# Substitutions in a minibinder for a YCII-related domain protein

The target was a YCII-related domain-containing protein from Actinomycetes: MYFVATGTITHPDEIGPHMPEEIRVLDELREQGVVKEVFRLAVGSGVINILEAGSLEEARAHLGRLPFVALGFMNFEYAEVARLQPSRDR

The starting design was a minibinder of 94 residues: SPERTAKTTLIYFQIFEGVINTMSQPAFVKLFGYMEDLVDKMLDDGNIDAAQELLDIAEELFRERKGLSPETAKEAKEIMERVREKIEKKRAES

Predicted starting complex, target first:
Amino acid sequence: MYFVATGTITHPDEIGPHMPEEIRVLDELREQGVVKEVFRLAVGSGVINILEAGSLEEARAHLGRLPFVALGFMNFEYAEVARLQPSRDR
Amino acid sequence: SPERTAKTTLIYFQIFEGVINTMSQPAFVKLFGYMEDLVDKMLDDGNIDAAQELLDIAEELFRERKGLSPETAKEAKEIMERVREKIEKKRAES
Repeated sequence: MYFVATGTITHPDEIGPHMPEEIRVLDELREQGVVKEVFRLAVGSGVINILEAGSLEEARAHLGRLPFVALGFMNFEYAEVARLQPSRDR
Repeated sequence: SPERTAKTTLIYFQIFEGVINTMSQPAFVKLFGYMEDLVDKMLDDGNIDAAQELLDIAEELFRERKGLSPETAKEAKEIMERVREKIEKKRAES
């Protein structure tokens, strides 16, 4: 299953000291294939993660391991998405 | 692996572009201190190109940040110049 997680950094002054652990956990999630892509909104504030997980609860548990989420400095909202398949090629 | 960790580091620093103008000036300077620490680690691991990419992101953050006091701007510039010199030195040794 695929998910789009839209994140907001709510405490930008508090996140710096947690960068080393945040990087380590995200690196593990990318290596495991859970976090497929990370985007920043080009205009405005926001972070978008593309996730693959077995359920919404599993996706929440994965991102909940990130210190920014666990400490309440960043929040995610989730939408389950499906990959569109192209029509058969001519 | 050190290359994968370097790439993840670059991703996270790009996230700051979305919040750079909401950070306090002390937090902004601390962020540049963390950037230098991470460059030092990348250079120790031999990841010179990743260190350069991280500096490039920090320079973009600096250009996007508005309203810095002259003192804060000077501190951030000194950090970036120090980092640039470290990268140039490491590249000359390779």

The site centred on a helical stretch of the target, where I15, M19, I23 and L26 offered nonpolar surface among the charged D13, E22, D27 and R30. Nearby strands contributed I9, R40 and V47. The binder met this surface with its first two helices and adjoining loops.

All structures and outcomes here were computed, and no affinity was measured. Each design was made from, and compared with, the best one so far, which we call the reference.

## L38->Q

With L38->Q, predicted affinity was essentially unchanged, and we kept the starting design. Leucine 38, in the binder's second helix, only grazed target I23, and glutamine did the same. Making so marginal a contact polar apparently cost little.

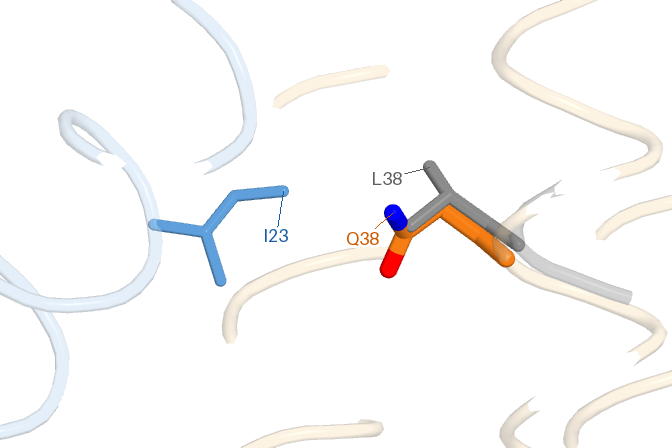
L38->Q beside target I23, with the old side chain in gray, the new one in orange and target residues in blue. Only one of the repeated predictions is pictured each time, with dashes for its possible hydrogen bonds; the discussion ignores those that don't recur across predictions.

## Y12->N + S24->Y

Y12->N + S24->Y was predicted to bind far worse. In the binder's first helix, Y12 had rested against target M19, L26 and F68 and hydrogen-bonded to E22. Binder S24, in a loop, had hydrogen-bonded to target D13. The variant could not be placed reliably, so its contacts were unknown. Asparagine probably could not replace the buried ring, but either substitution could have been responsible.

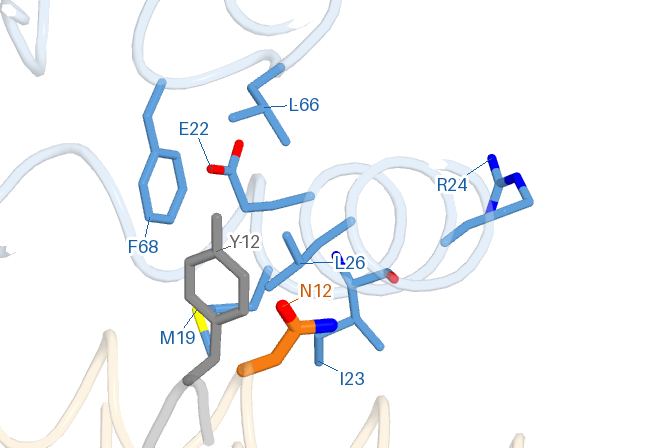
Y12->N, with the variant laid onto the earlier pose, among target M19, E22, I23, L26 and F68.

## L38->F

For L38->F, predicted affinity was much higher, and this design became the reference. Where leucine had just reached target I23, phenylalanine lay against M19, P20 and I23. The broad ring seems to have covered a nonpolar patch that both leucine and glutamine left open.

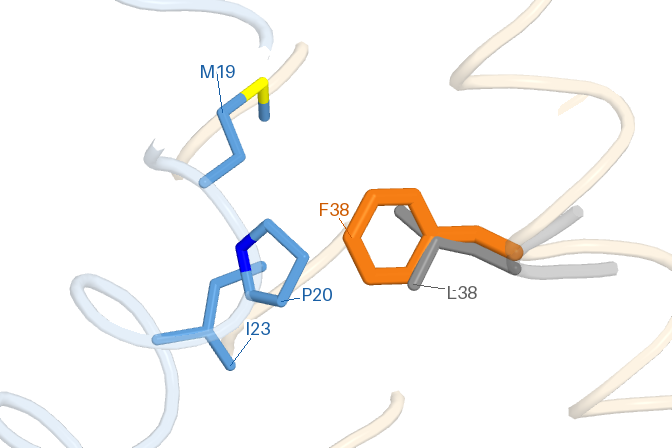
L38->F with target M19, P20 and I23.

## A27->Y

The predicted effect of A27->Y was strongly negative. Alanine 27, in the binder's second helix, sat against target D13, and tyrosine gained no other partner. The contacts alone did not explain the loss, though a large ring may have been hard to accommodate so close to the target.

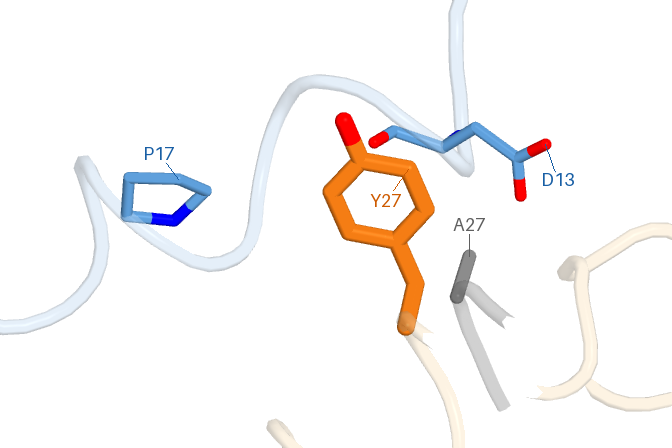
A27->Y near target D13 and P17.

## I15->T + F16->R

I15->T + F16->R left predicted affinity far lower. These neighbours in the binder's first helix had both made hydrophobic contacts, I15 with target I9 and V47, and F16 with target I15 and M19. No dependable pose emerged for the variant. A hydroxyl and a positive charge plausibly suited that surface poorly, although their effects could not be separated.

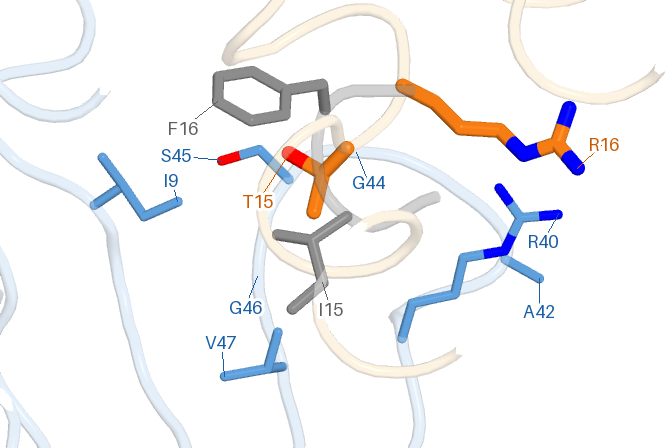
I15->T + F16->R with target residues including I9, R40, S45 and V47.

## F13->T

The F13->T design was predicted to bind worse. From the binder's first helix, F13 had leaned on target M19, which the short threonine hardly reached. Binder Y12 also lost its contact with target I23. The ring may therefore have both covered the methionine and helped seat its neighbour.

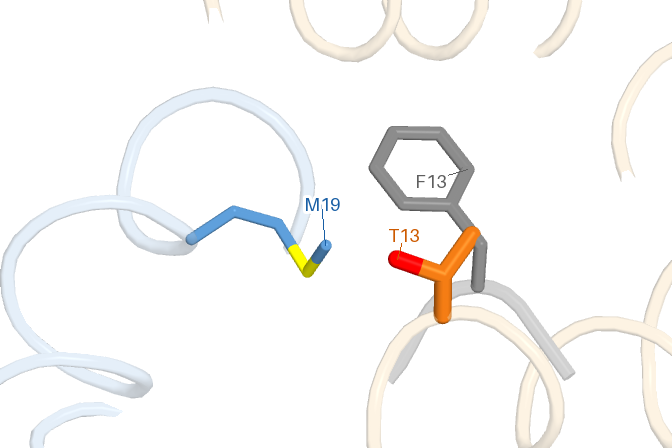
F13->T beside target M19.

## V19->I

V19->I had a neutral predicted effect, so the reference stood. Valine 19, late in the binder's first helix, touched target I9 and P12. Isoleucine kept these and reached target S45, but extra carbon against a small polar loop residue apparently added little.

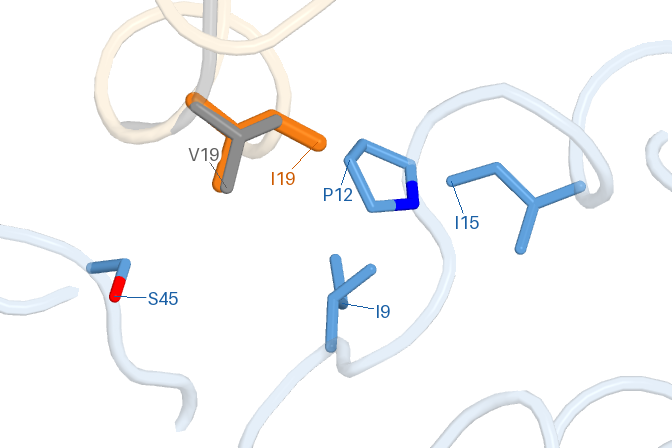
V19->I with target I9, P12, I15 and S45.

## V19->L

Predicted affinity stayed about level with V19->L, and valine remained. Leucine, like isoleucine, retained target I9 and P12 and added S45. This position seemed to accept aliphatic side chains without much regard to their branching.

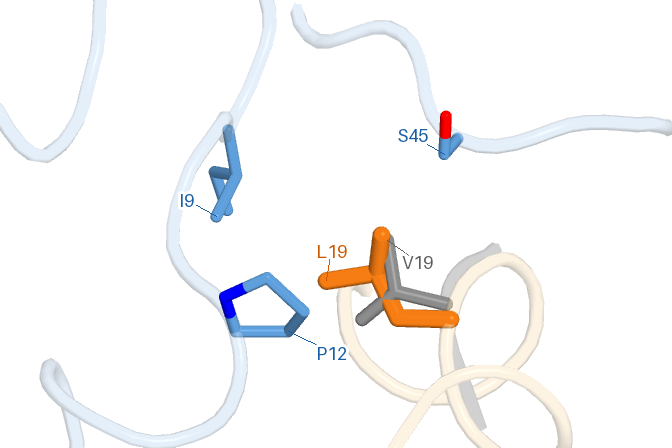
V19->L with target I9, P12 and S45.

## T9->F + F16->Y

T9->F + F16->Y had a large negative predicted effect. At position 9 of the binder's first helix, phenylalanine met target I23, as threonine had. Tyrosine 16 kept target I15 and hydrogen-bonded to the backbone of G16, but lost M19, as did binder F13. Uncovering that methionine may have outweighed the new bond, though neither substitution was tried alone.

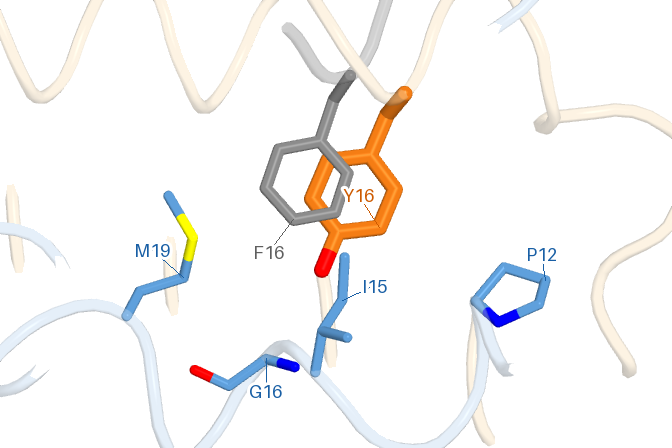
F16->Y with target P12, I15, G16 and M19.

## T8->K

With T8->K, the binder was predicted to bind much worse. Threonine 8, early in the first helix, had nestled against target I23, L26 and D27 while hydrogen-bonding to D27 and R30. Lysine formed a salt bridge with D27, but gave up I23 and the bond to R30, and put its positive charge near that arginine. Contacts from binder R4 to target D27 and binder I11 to target V38 also disappeared. The salt bridge was apparently a poor exchange for threonine's compact fit.

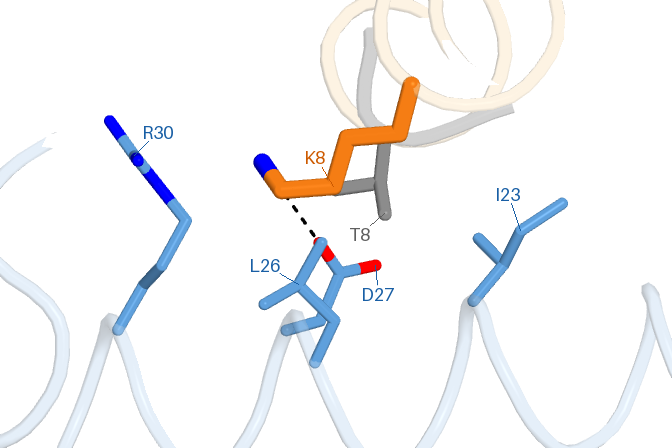
T8->K among target I23, L26, D27 and R30.

## I11->E

I11->E gave higher predicted affinity and was carried forward in the new reference. Isoleucine 11, in the binder's first helix, had touched target V38. Glutamate instead formed a salt bridge with target R30, suggesting that pairing with this charge was worth more than the hydrophobic contact.

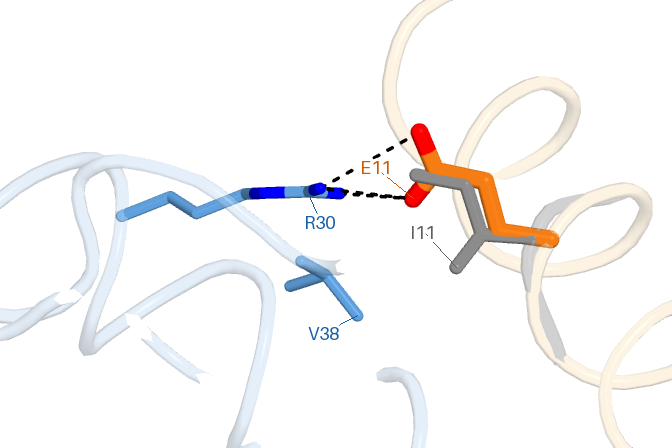
I11->E with target R30 and V38.

## Y12->M + A27->Y

Predicted affinity was far lower for Y12->M + A27->Y. Binder M12 kept target E22, I23 and F68 and reached M19, but lost L26 and tyrosine's hydrogen bond to E22. Binder Y27 stayed against target D13 and added G16, hydrogen-bonding to its backbone. Since A27->Y alone had already carried a large predicted penalty, we could not tell what the methionine cost.

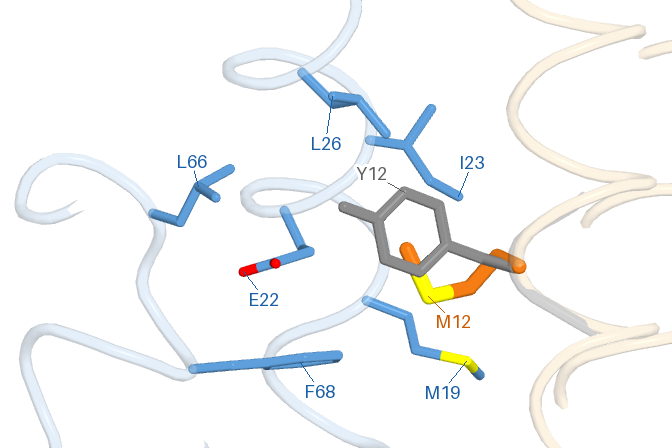
Y12->M among target M19, E22, I23, L26 and F68.

## Y34->M

The predicted effect of Y34->M was negative. In the reference, this second-helix tyrosine covered target G16, P17 and M19. Methionine traded P17 for P20, while binder Y12 gained contact with M19. A flat ring probably matched the glycine and proline surface better than a flexible chain did.

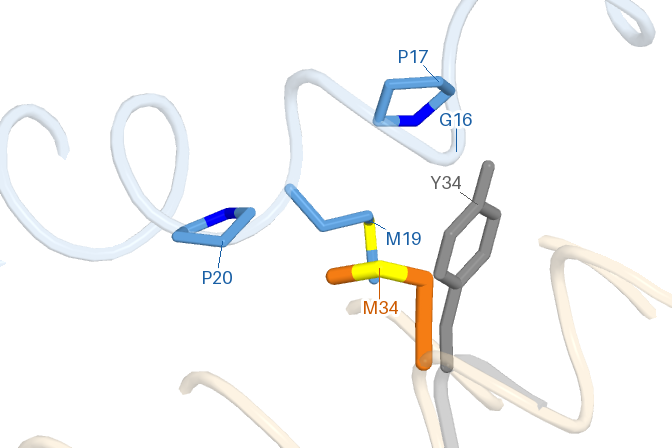
Y34->M with target G16, P17, M19 and P20.

## R4->Y + E17->L

R4->Y + E17->L was predicted to bind better, and both substitutions entered the reference. Arginine 4, in the binder's opening loop, had touched target D27 and formed a salt bridge with E31. Tyrosine lay instead against target P20, I23 and R24. In the first helix, L17 stayed against target R40 without glutamate's salt bridge.

Binder T5 also gained closer contact and a backbone hydrogen bond with target D27, and binder Y12 regained target M19. Better nonpolar coverage may have outweighed the lost charge pairs, but neither substitution could be credited alone.

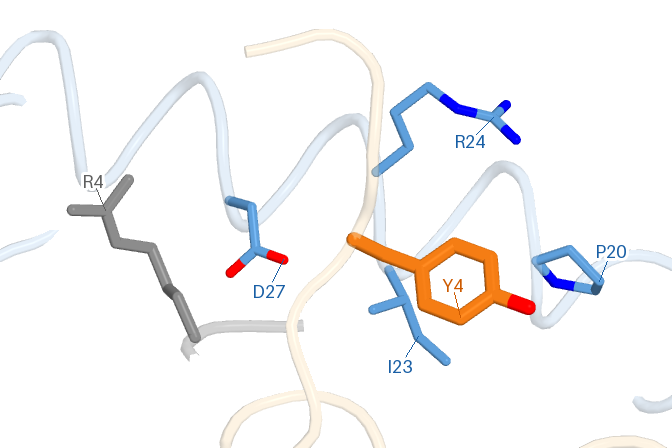
R4->Y, with the old binder laid onto the new pose, near target P20, I23, R24 and D27.

## T8->I + F13->M

T8->I + F13->M was predicted to bind far worse. Binder I8 preserved the contacts with target I23, L26 and D27, but had no hydroxyl to bond with D27 and R30. Binder M13 scarcely met target M19. Binder Y4 also came away from P20 and I23, and T5 lost its backbone bond to D27. Both substitutions may have contributed, as both positions had been sensitive on their own.

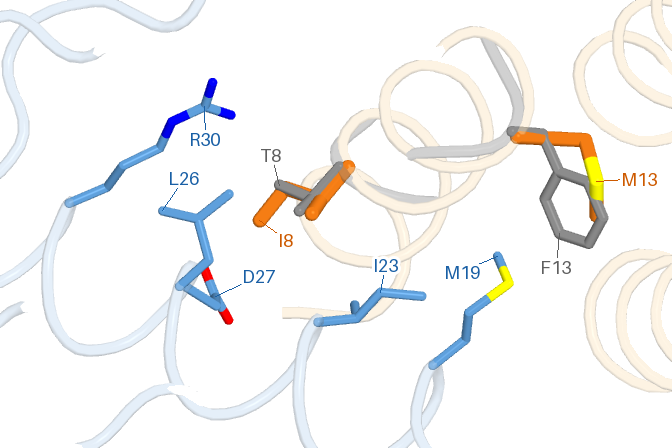
T8->I + F13->M with target M19, I23, L26, D27 and R30.

## S24->Q + Y34->W

For S24->Q + Y34->W, predicted affinity was lower, and the reference stood. Binder Q24 kept the backbone hydrogen bond to target D13, but its side chain merely touched the aspartate where serine's had bonded. Binder W34 covered target G16 and P17, as tyrosine had. The lost bond was a plausible cause, though a poorer fit of the larger ring could not be excluded.

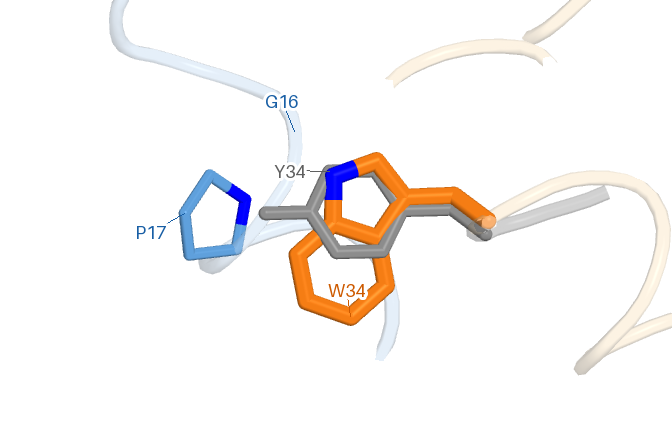
Y34->W beside target G16 and P17.

## The final design

The best design carried R4->Y + I11->E + E17->L + L38->F. It had a confidently modelled interface and was predicted to bind far better than the start.

Its sequence was: SPEYTAKTTLEYFQIFLGVINTMSQPAFVKLFGYMEDFVDKMLDDGNIDAAQELLDIAEELFRERKGLSPETAKEAKEIMERVREKIEKKRAES

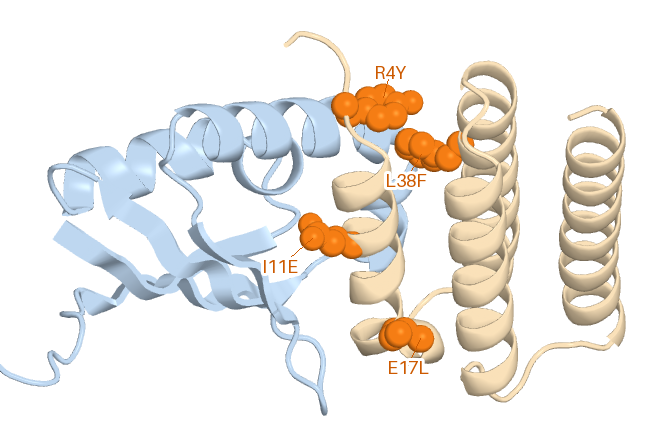
The final complex, with the target in pale blue, the binder in pale orange and the side chains that differ from the start as orange spheres.

## What this target wanted from a binder

The predictions favored aromatic cover over the target's helical stretch from G16 to I23. The clearest cases were binder F38 over target M19, P20 and I23, binder F13 on M19, and binder Y34 over G16 and P17. Binder Y12, I15 and F16 also looked central, with Y12 hydrogen-bonding to target E22, but they were changed only in pairs. Likewise, Y4 and L17 were favored only as a pair.

Around that core, the predictions favored closely matched polar groups: threonine at binder position 8 for target D27 and R30, glutamate at 11 for R30 and, less certainly, serine at 24 for D13. Position 27 did better with alanine than tyrosine, while 19 accepted valine, isoleucine or leucine.

The changes to avoid, by these predictions, were a positive charge beside target R30, a bulky ring at binder position 27, and smaller or polar replacements for the hydrophobic core. A new hydrogen bond or salt bridge did not ensure higher predicted affinity, especially when existing contacts were given up to make it.